# A nanobody against Bacteroidales maltose O-acetyltransferase

## The starting design and its target

The starting design was a 123-residue nanobody (VHH) directed at maltose O-acetyltransferase from Bacteroidales. It had no well-defined seat on the target, so none of its contacts could be assigned with confidence. All structures and effects described here came from a structure prediction model rather than from measurement, and real binding may differ.

Target sequence: MGRNCQISWRAVIDRANPKGIHIGDNTRIALEALIIAHDYSRGTHMWCDTYIGHHCVIGGRAIILPGVTLGNHVFVGAGSVVTKSFPDNCLIAGNPARIIRTGIEISDKTQIIKSGELIKNRASVQ

Starting nanobody: EVQLVESGGGLVQPGGSLRLSCAASGFTFSLSIMSWVRQAPGKGLEWIGLILGSGITKYNPSLKSLVTISRDNSKNTLYLQMNSLRAEDTATYYCARQNPSSADDGLDALDYWGQGTTVTVSS

In silico complex, binder last:
């Protein structure tokens, strides 16, 4: 667990594999977010490492699936289901989550301070 | 145009070490997720690991003790360090870029691939 994190006491951070949860500095995890680091369907590799970088916001009721790596300055919209890894400096949302904006920056107080650019042609790029 | 060019392959003795390089151009390298993948002769593709622009890495658990992925964003270059090489590590090694619009992680998420560099581990 990084420094200056703001983790809702109602967030659910994986209790079956706590060593697999990696959260960077200045990251907020909101109410009812679910961060998972195990997957019983994987057999030998069921214990996963799930990474969330520094200066991230995990929105309320968002679900981070096992083995996901999120970069730094990542904003996950409320209610999103994150099924894959995402790079630094992006706003992602949806189920499954997709990049909505790039080039964002998030402050030490977990507020967006650079809005970045909206992704064009999202629907046509698979 | 996106281009990825691997180099550094060759013949190495068992127990030896090798560092592969991947020169990238035609895109903003520092903002990309990059991967290494290998294919042994007559076998399928095996994902090795990925690295984010920030340097955060994730590895195939079966290979974690054997490899280190790094990048130098100022040189647009991706690296794969391999140690304690064995005959089963003989393969063609590819660097690839993750499609930012893909639905999942995995091999199908890689939109641009290099030509590969061949590593042969032989006594």
């Amino acid at each position: 667990m990084g420094r200056n994190c703001q983790i809702s006491w109602r967030a659910v951070i994986d209790r079956a594999n706590p060593k697999g949860i990696h959260i960077g500095d200045n990251t907020r995890i909101a109410l009812e977010a679910l961060i998972i680091a195990h997957d019983y369907s994987r057999g030998t590799h069921m214990w996963c490492d799930t990474y969330i970088g520094h200066h991230c916001v995990i929105g309320g009721r968002a679900i981070i699936l096992p083995g996901v790596t999120l970069g730094n300055h990542v904003f996950v919209g409320a209610g999103s289901v994150v099924t894959k890894s995402f790079p630094d400096n992006c706003l992602i949302a949806g189920n499954p989550a997709r990049i909505i904006r790039t080039g964002i920056e998030i402050s030490d107080k977990t507020q967006i301070i650079k809005s970045g650019e909206l992704i064009k042609n999202r629907a046509s790029v698979q | 145009e996106v281009q990825l060019v691997e180099s550094g392959g060759g013949l190495v003795q068992p127990g030896g070490s090798l560092r592969l390089s991947c020169a990238a151009s035609g895109f903003t390298f520092s903002l990309s997720i990059m991967s290494w993948v290998r294919q042994a002769p007559g076998k399928g593709l095996e994902w090795i690991g990925l690295i984010l622009g920030s340097g955060i890495t994730k590895y195939n658990p079966s290979l974690k003790s054997l490899v280190t992925i790094s990048r130098d964003n100022s040189k647009n270059t991706l690296y794969l360090q391999m140690n304690s090489l064995r005959a089963e590590d003989t393969a063609t090694y590819y660097c690839a870029r993750q499609n930012p619009s893909s639905a999942d992680d995995g091999l199908d998420a890689l939109d641009y691939w290099g030509q590969g560099t061949t590593v042969t581990v032989s006594s």

Residues are numbered sequentially along each chain, not by an antibody scheme. Each variant was made from the baseline, meaning the best design up to that point, and was compared with it.

## Position 52 and the middle of CDR3

The first variant combined L52Q in CDR2 with S101I in CDR3, and it scored below the starting design. One swap replaced a hydrocarbon side chain with a polar amide, while the other replaced a small hydroxyl side chain with a branched hydrocarbon. Neither design could be placed reliably on the target, so contacts offered no explanation. The starting design remained the baseline.

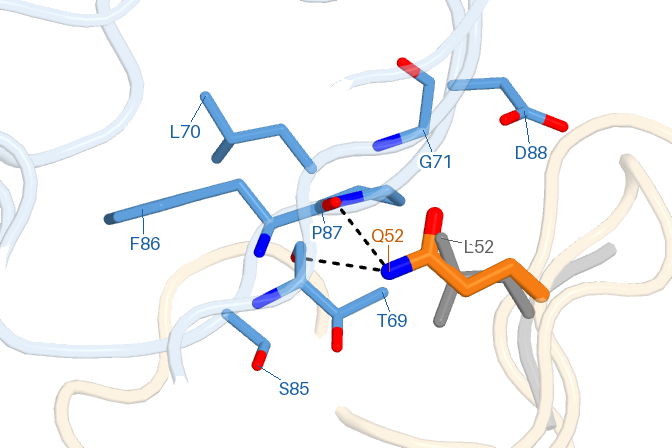
The L52Q swap, with the old side chain in gray, the new one in orange and target residues including Thr69, Gly71 and Pro87 in blue. In every panel, a dashed line is a polar contact in that particular model; the text follows the consensus of the predictions, so the two can differ.

The CDR3 swaps S101E and D104E came next, and their predicted effect was positive. The nanobody now took up a defined position, in which its Glu101 formed salt bridges with target Arg98 and Arg122. Binder Glu104, a methylene longer than the aspartate it replaced, only grazed target Thr83 and Lys84. Placing a carboxylate beside the positively charged arginines was a plausible source of the gain, although the swaps were not tested separately. Both were carried forward.

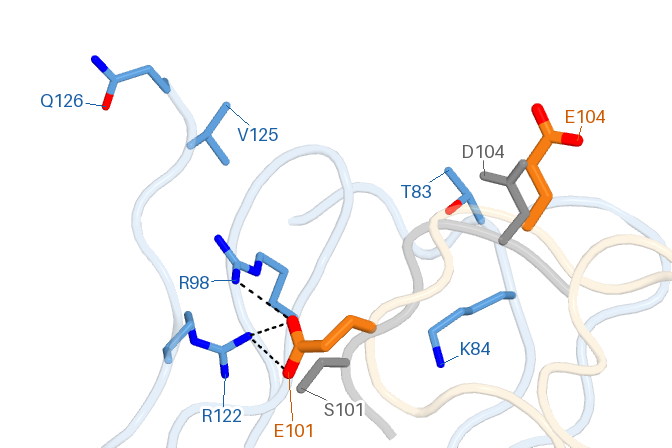
The S101E and D104E swaps, shown with target residues including Thr83, Lys84, Arg98 and Arg122.

A103L, in the same loop, scored above the baseline. Binder Ala103 had used its main chain to hydrogen-bond with target Thr83, and leucine preserved that bond. Next door, the main chain of binder Ser102 gained a hydrogen bond to target Lys84. Since the new interaction arose at a neighbor, the larger side chain may have helped by settling the loop against the target. Leu103 joined the baseline.

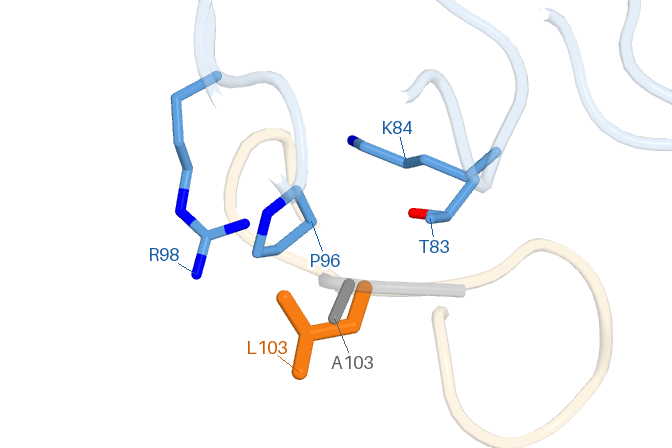
The A103L swap beside target Thr83, Lys84, Pro96 and Arg98.

## The hydrophobic face of CDR2 and residues outside the interface

A variant with L52M and I56L, both in CDR2, scored far below the baseline. Binder Leu52 had rested against target Thr69 and Pro87, and the longer methionine also reached Leu70, Gly71 and Phe86. Binder Ile56 had fitted against target Tyr51 and Gly71, whereas leucine made only glancing contact with Gly53 and the stretch from Thr69 to Asn72.

The changes spread further. Binder Ser54 gained a hydrogen bond to target Asn72, and binder Lys58 bonded to the main chain of target Asp49 and lay against Tyr51. In CDR3, however, Pro100 lost its main-chain hydrogen bond to target Lys84, and Glu101 lost its salt bridge to target Arg98. These seemingly conservative swaps may have shifted the nanobody, adding contacts around CDR2 at the expense of CDR3. Neither was kept.

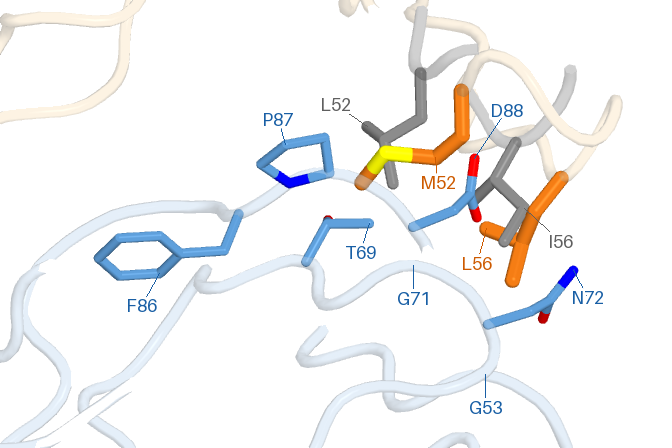
The L52M and I56L swaps, with target residues including Gly53, Thr69, Gly71, Asn72 and Pro87.

For S32Y in CDR1 together with L107V in CDR3, the predicted effect was positive. Neither position had a consistent contact with the target before or after, so the contacts did not explain the gain. An influence on the shape of the nanobody's own loops was possible, but unproven. Both swaps were retained.

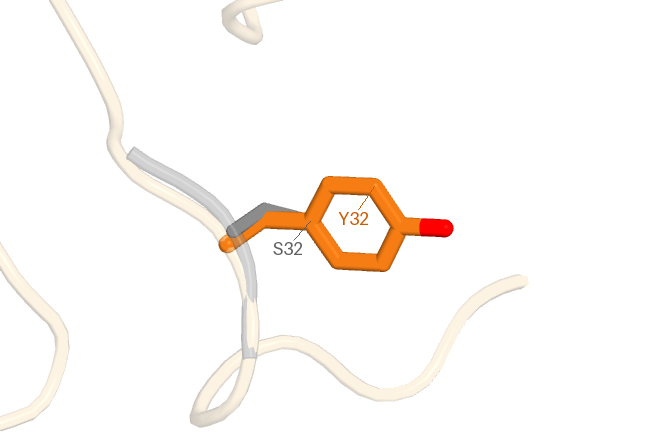
The S32Y swap, with no target residue close enough to be drawn.

L52F, made alone in CDR2, had a large negative predicted effect. With leucine, this position had nestled against target Thr69 and Pro87; with phenylalanine, the nanobody no longer had a dependable placement. Both side chains are hydrophobic, which pointed to size or shape as the likely problem: a rigid aromatic ring may not fit where a compact aliphatic group does. The baseline kept Leu52.

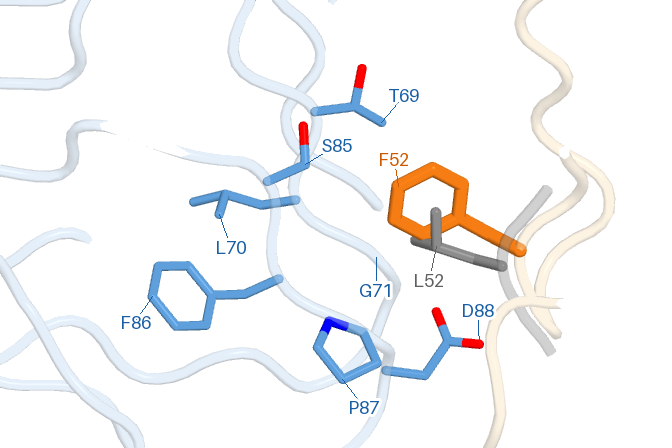
The L52F swap among target residues including Thr69, Gly71, Phe86 and Pro87.

## Polar contacts around target Gly67, Lys84 and Ser85

Pairing K58E in CDR2 with D105G in CDR3 gave a variant that scored far below the baseline. Binder Lys58 had hydrogen-bonded to the main chain of target Gly67 and leaned on Thr69. Binder Asp105 had sat against target Lys84 and Ser85, hydrogen-bonding to both the main chain and the side chain of the serine. The variant's position on the target was uncertain.

Glutamate cannot replace lysine as a donor to a main-chain carbonyl, and glycine removes the aspartate's carboxylate while making the loop more flexible. Either change could have been responsible, and both were dropped.

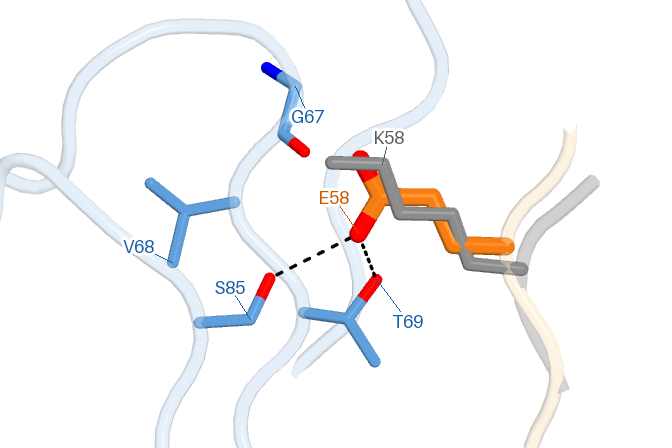
The K58E swap near target Gly67, Val68, Thr69 and Ser85.

The predicted effect of K58T with E101W was strongly negative. In the baseline, binder Lys58 reached target Gly67 and Thr69, while binder Glu101 paired with target Arg98 and Arg122. After the swaps, no trustworthy arrangement of the complex emerged. Threonine is much shorter than lysine and tryptophan has no negative charge, so the variant may have lost footholds in CDR2 and CDR3 at once. The share of each swap was unknown, and the baseline stood.

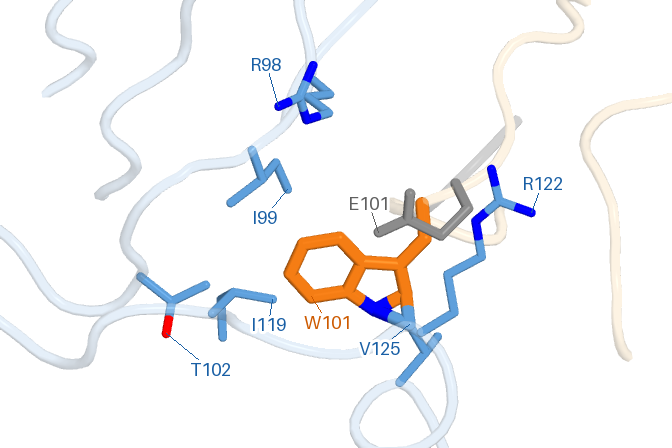
The E101W swap, shown with target residues including Arg98, Ile119 and Arg122.

Q98Y, near the start of CDR3, scored below the baseline. Binder Gln98 had only brushed target Lys84 and Ser85, whereas tyrosine pressed against both and hydrogen-bonded to the Ser85 main chain. Binder Leu103 also gained contact with target Arg98.

Against those gains, binder Leu52 lost contact with target Pro87, binder Ser102 lost a hydrogen bond to target Lys84, and the Leu103 main chain lost its bond to target Thr83. The ring appeared to improve its own contacts by disturbing those of other residues. Gln98 stayed.

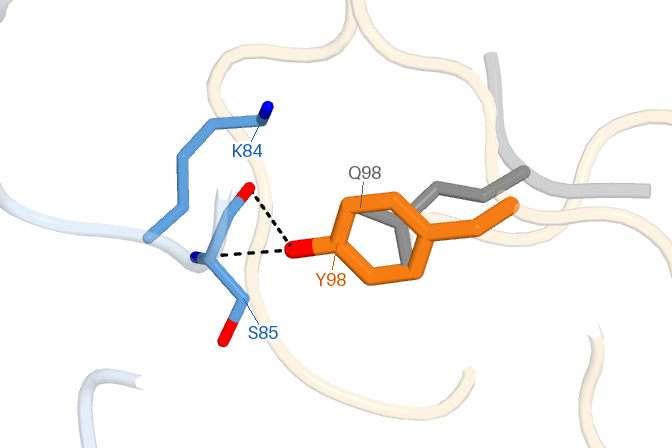
The Q98Y swap beside target Lys84 and Ser85.

## CDR2 against target Pro87 and Asp88

With L52I in CDR2 and A109G in CDR3, the next variant scored above the baseline. Isoleucine preserved leucine's contacts with target Thr69 and Pro87 and added Gly71. In CDR3, Gln98 now lay against target Lys84, and the main chain of Asn99 gained a hydrogen bond to that same lysine. Binder position 109 had no persistent target contact as either alanine or glycine.

Isoleucine has the volume of leucine but branches closer to the main chain, which may have suited this surface. Glycine might equally have let CDR3 adjust toward Lys84. The two were carried forward together.

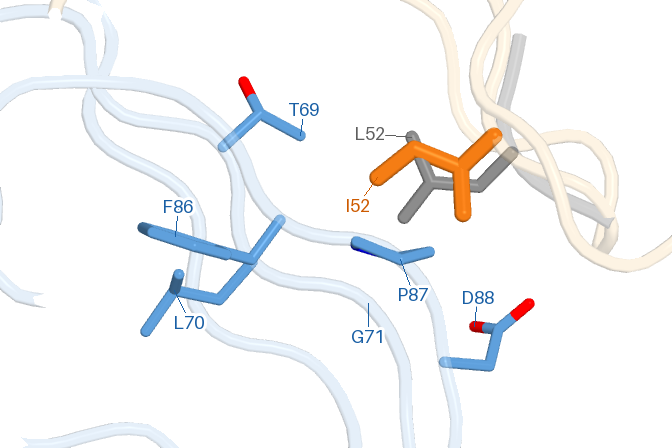
The L52I swap, with target residues including Thr69, Gly71 and Pro87.

The CDR2 pair L50F and S54D had a large negative predicted effect. Binder Leu50 had only skimmed target Ser85, and phenylalanine made fuller contact with Ser85 and Thr69. Binder Ser54 had hydrogen-bonded to target Asp88 through both its main chain and its hydroxyl, but aspartate kept only a marginal contact there. Binder Ser102 also lost its main-chain bond to target Lys84. Replacing a hydrogen-bond donor with a negative charge beside Asp88 was a likely cost, although the added ring could have contributed. Neither swap was adopted.

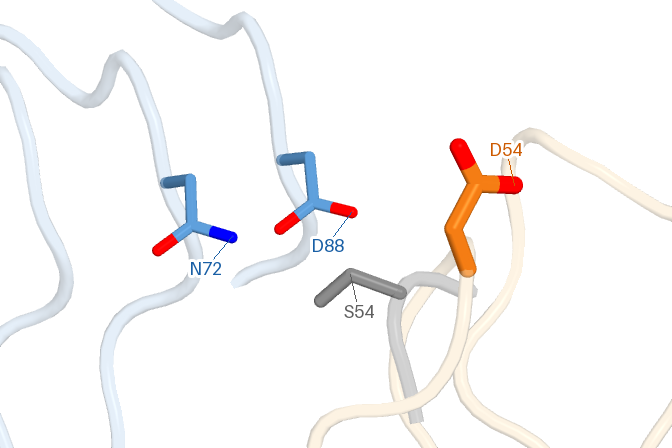
The S54D swap next to target Asn72 and Asp88.

On its own, S54I scored far below the baseline. Isoleucine kept the main-chain hydrogen bond to target Asp88 and lay against Asn72 and Asp88, but it had no hydroxyl to offer the carboxylate. Binder Ile56 lost contact with target Gly71, and binder Ser102 lost its main-chain and side-chain bonds to target Lys84, although binder Gln98 gained a bond to that lysine. This single swap suggested that the serine's small size, its hydroxyl or both mattered more than extra nonpolar contact. Ser54 was retained.

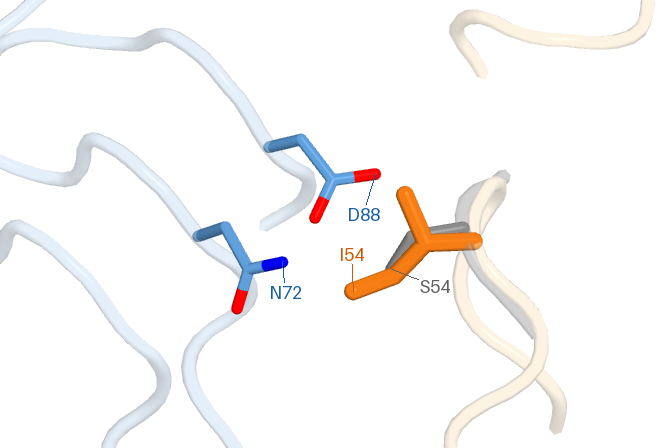
The S54I swap, shown with target Asn72 and Asp88.

When L50K was combined with S54N, the predicted effect was strongly negative. The baseline's light contact from Leu50 to target Ser85 and its hydrogen bonds from Ser54 to target Asp88 gave way to a complex too uncertain to interpret. Asparagine can donate hydrogen bonds, but may have had the wrong reach to replace serine. Lysine also put a charge at a previously hydrophobic position, so the cause remained unresolved. The baseline was unchanged.

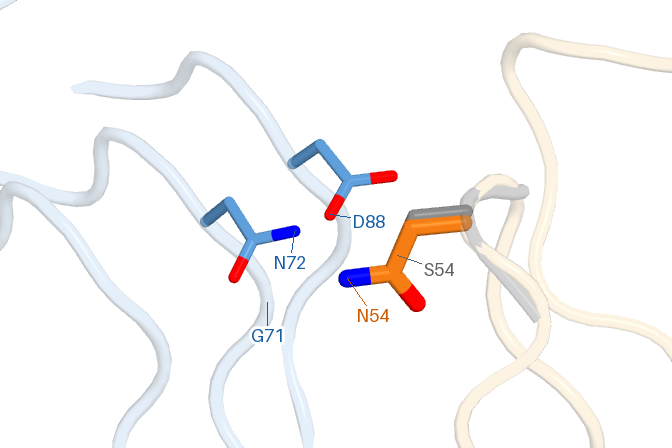
The S54N swap, with the variant overlaid on the baseline's pose beside target Gly71, Asn72 and Asp88.

## CDR3 against target Thr83, Ser85 and Arg122

A variant carrying L103Q and D105Y scored far below the baseline. Binder Leu103 had bonded through its main chain to target Thr83 and, in this baseline, also rested on Pro96. Binder Asp105 had maintained its contact with target Lys84 and its hydrogen bonds to Ser85. With both replaced, the nanobody could not be positioned with confidence.

Glutamine may have been a poor partner for the nonpolar proline ring, and tyrosine was unlikely to reproduce the geometry of a short carboxylate. The result resembled that of the variant containing D105G, though neither isolated position 105. Both swaps were set aside.

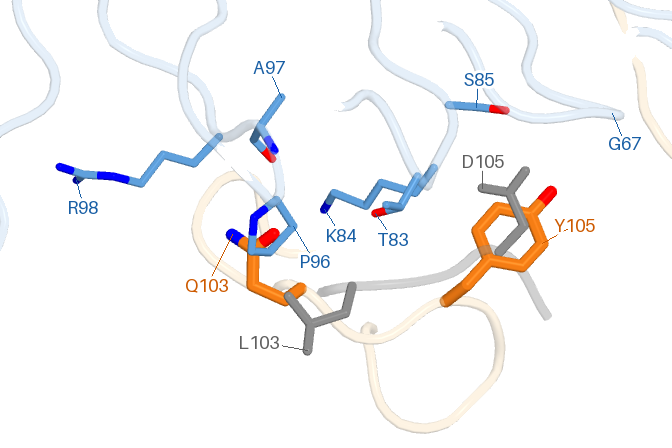
The L103Q and D105Y swaps among target residues including Thr83, Lys84, Ser85 and Pro96.

The single swap E101Y had a negative predicted effect. In this baseline, binder Glu101 lay along target Arg122 and formed a salt bridge with it. Tyrosine kept the contact but lost the charge pairing, and binder Ser102 lost its main-chain hydrogen bond to target Lys84. Either loss might have accounted for the decline. Glu101 remained in place.

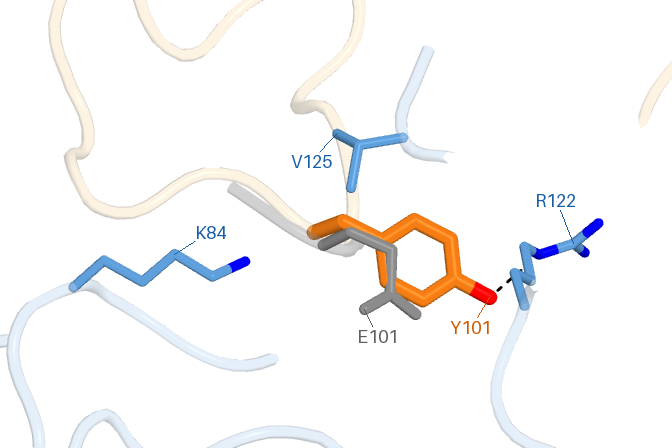
The E101Y swap near target Lys84, Arg122 and Val125.

Together, E101W and E104Y scored about level with the baseline. Tryptophan gave up the salt bridge to target Arg122 and settled against Arg98 and Ile119. Binder Tyr104 made close contact with target Thr83, where glutamate had only grazed Thr83 and Lys84, while binder Gln98 lost its close contact with target Lys84.

The new aromatic contacts may have offset the losses, so the salt bridge was apparently replaceable in this setting. The result also cautioned against blaming tryptophan alone for the earlier drop with K58T. With no predicted advantage, the pair was not carried forward.

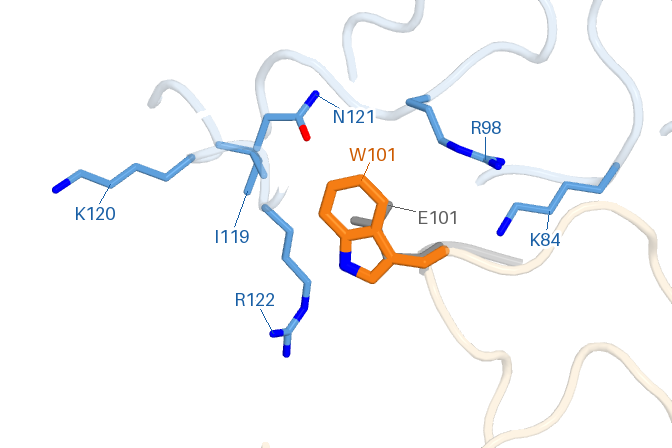
The E101W swap, with target residues including Lys84, Arg98, Ile119 and Arg122.

## The whole interface

The best design was the baseline established by L52I and A109G. It differed from the start by S32Y, L52I, S101E, A103L, D104E, L107V and A109G. It scored far above the starting design, and its interface was predicted with confidence.

Final nanobody: EVQLVESGGGLVQPGGSLRLSCAASGFTFSLYIMSWVRQAPGKGLEWIGLIIGSGITKYNPSLKSLVTISRDNSKNTLYLQMNSLRAEDTATYYCARQNPESLEDGVDGLDYWGQGTTVTVSS

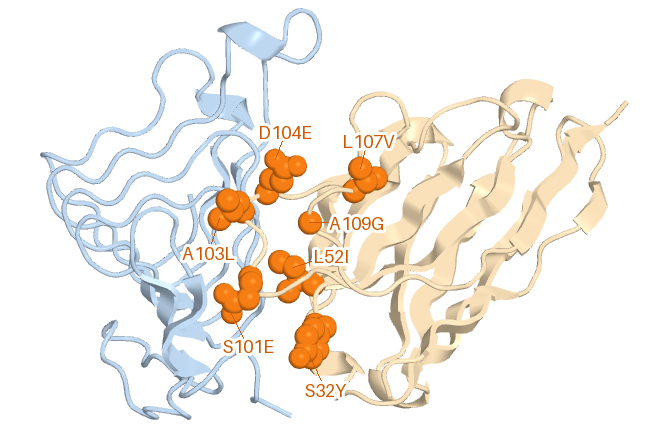
The whole final complex, with the target in pale blue, the binder in pale orange and the side chains that differ from the start as orange spheres.

The modelled interface centered on the target loop from Thr83 to Asp88. The main chain of CDR3 hydrogen-bonded to target Lys84 through Asn99, Pro100 and Ser102, and to target Thr83 through Leu103, while binder Gln98 and Asp105 bonded to target Ser85. Ile33 of CDR1 covered target Ser85, Phe86 and Pro87, and framework Lys64 formed a salt bridge with target Asp49; neither Ile33 nor Lys64 was varied.

In CDR2, the predictions favored compact, branched hydrophobic side chains: Ile52 against target Thr69, Gly71 and Pro87, and Ile56 against target Tyr51 and Gly71. They also favored a small hydroxyl side chain at 54 for target Asp88 and a long donor, lysine, at 58 for the target Gly67 main chain. In CDR3, they favored glutamine at 98, leucine at 103 beside target Pro96, and aspartate at 105. Glutamate suited position 101 opposite target Arg122, although tryptophan did about as well when accompanied by Tyr104. The preferences at 56, 58 and 105, and for isoleucine over leucine at 52, rested only on paired swaps.

The clearest things to avoid were phenylalanine at 52, isoleucine at 54 and, less severely, tyrosine at 98 or 101. A negative charge facing target Asp88 was also suspect. Larger side chains often gained local contacts while the design scored lower, and overall the predictions favored a close-fitting CDR2 that left the hydrogen bonds from CDR3 to target Thr83, Lys84 and Ser85 intact.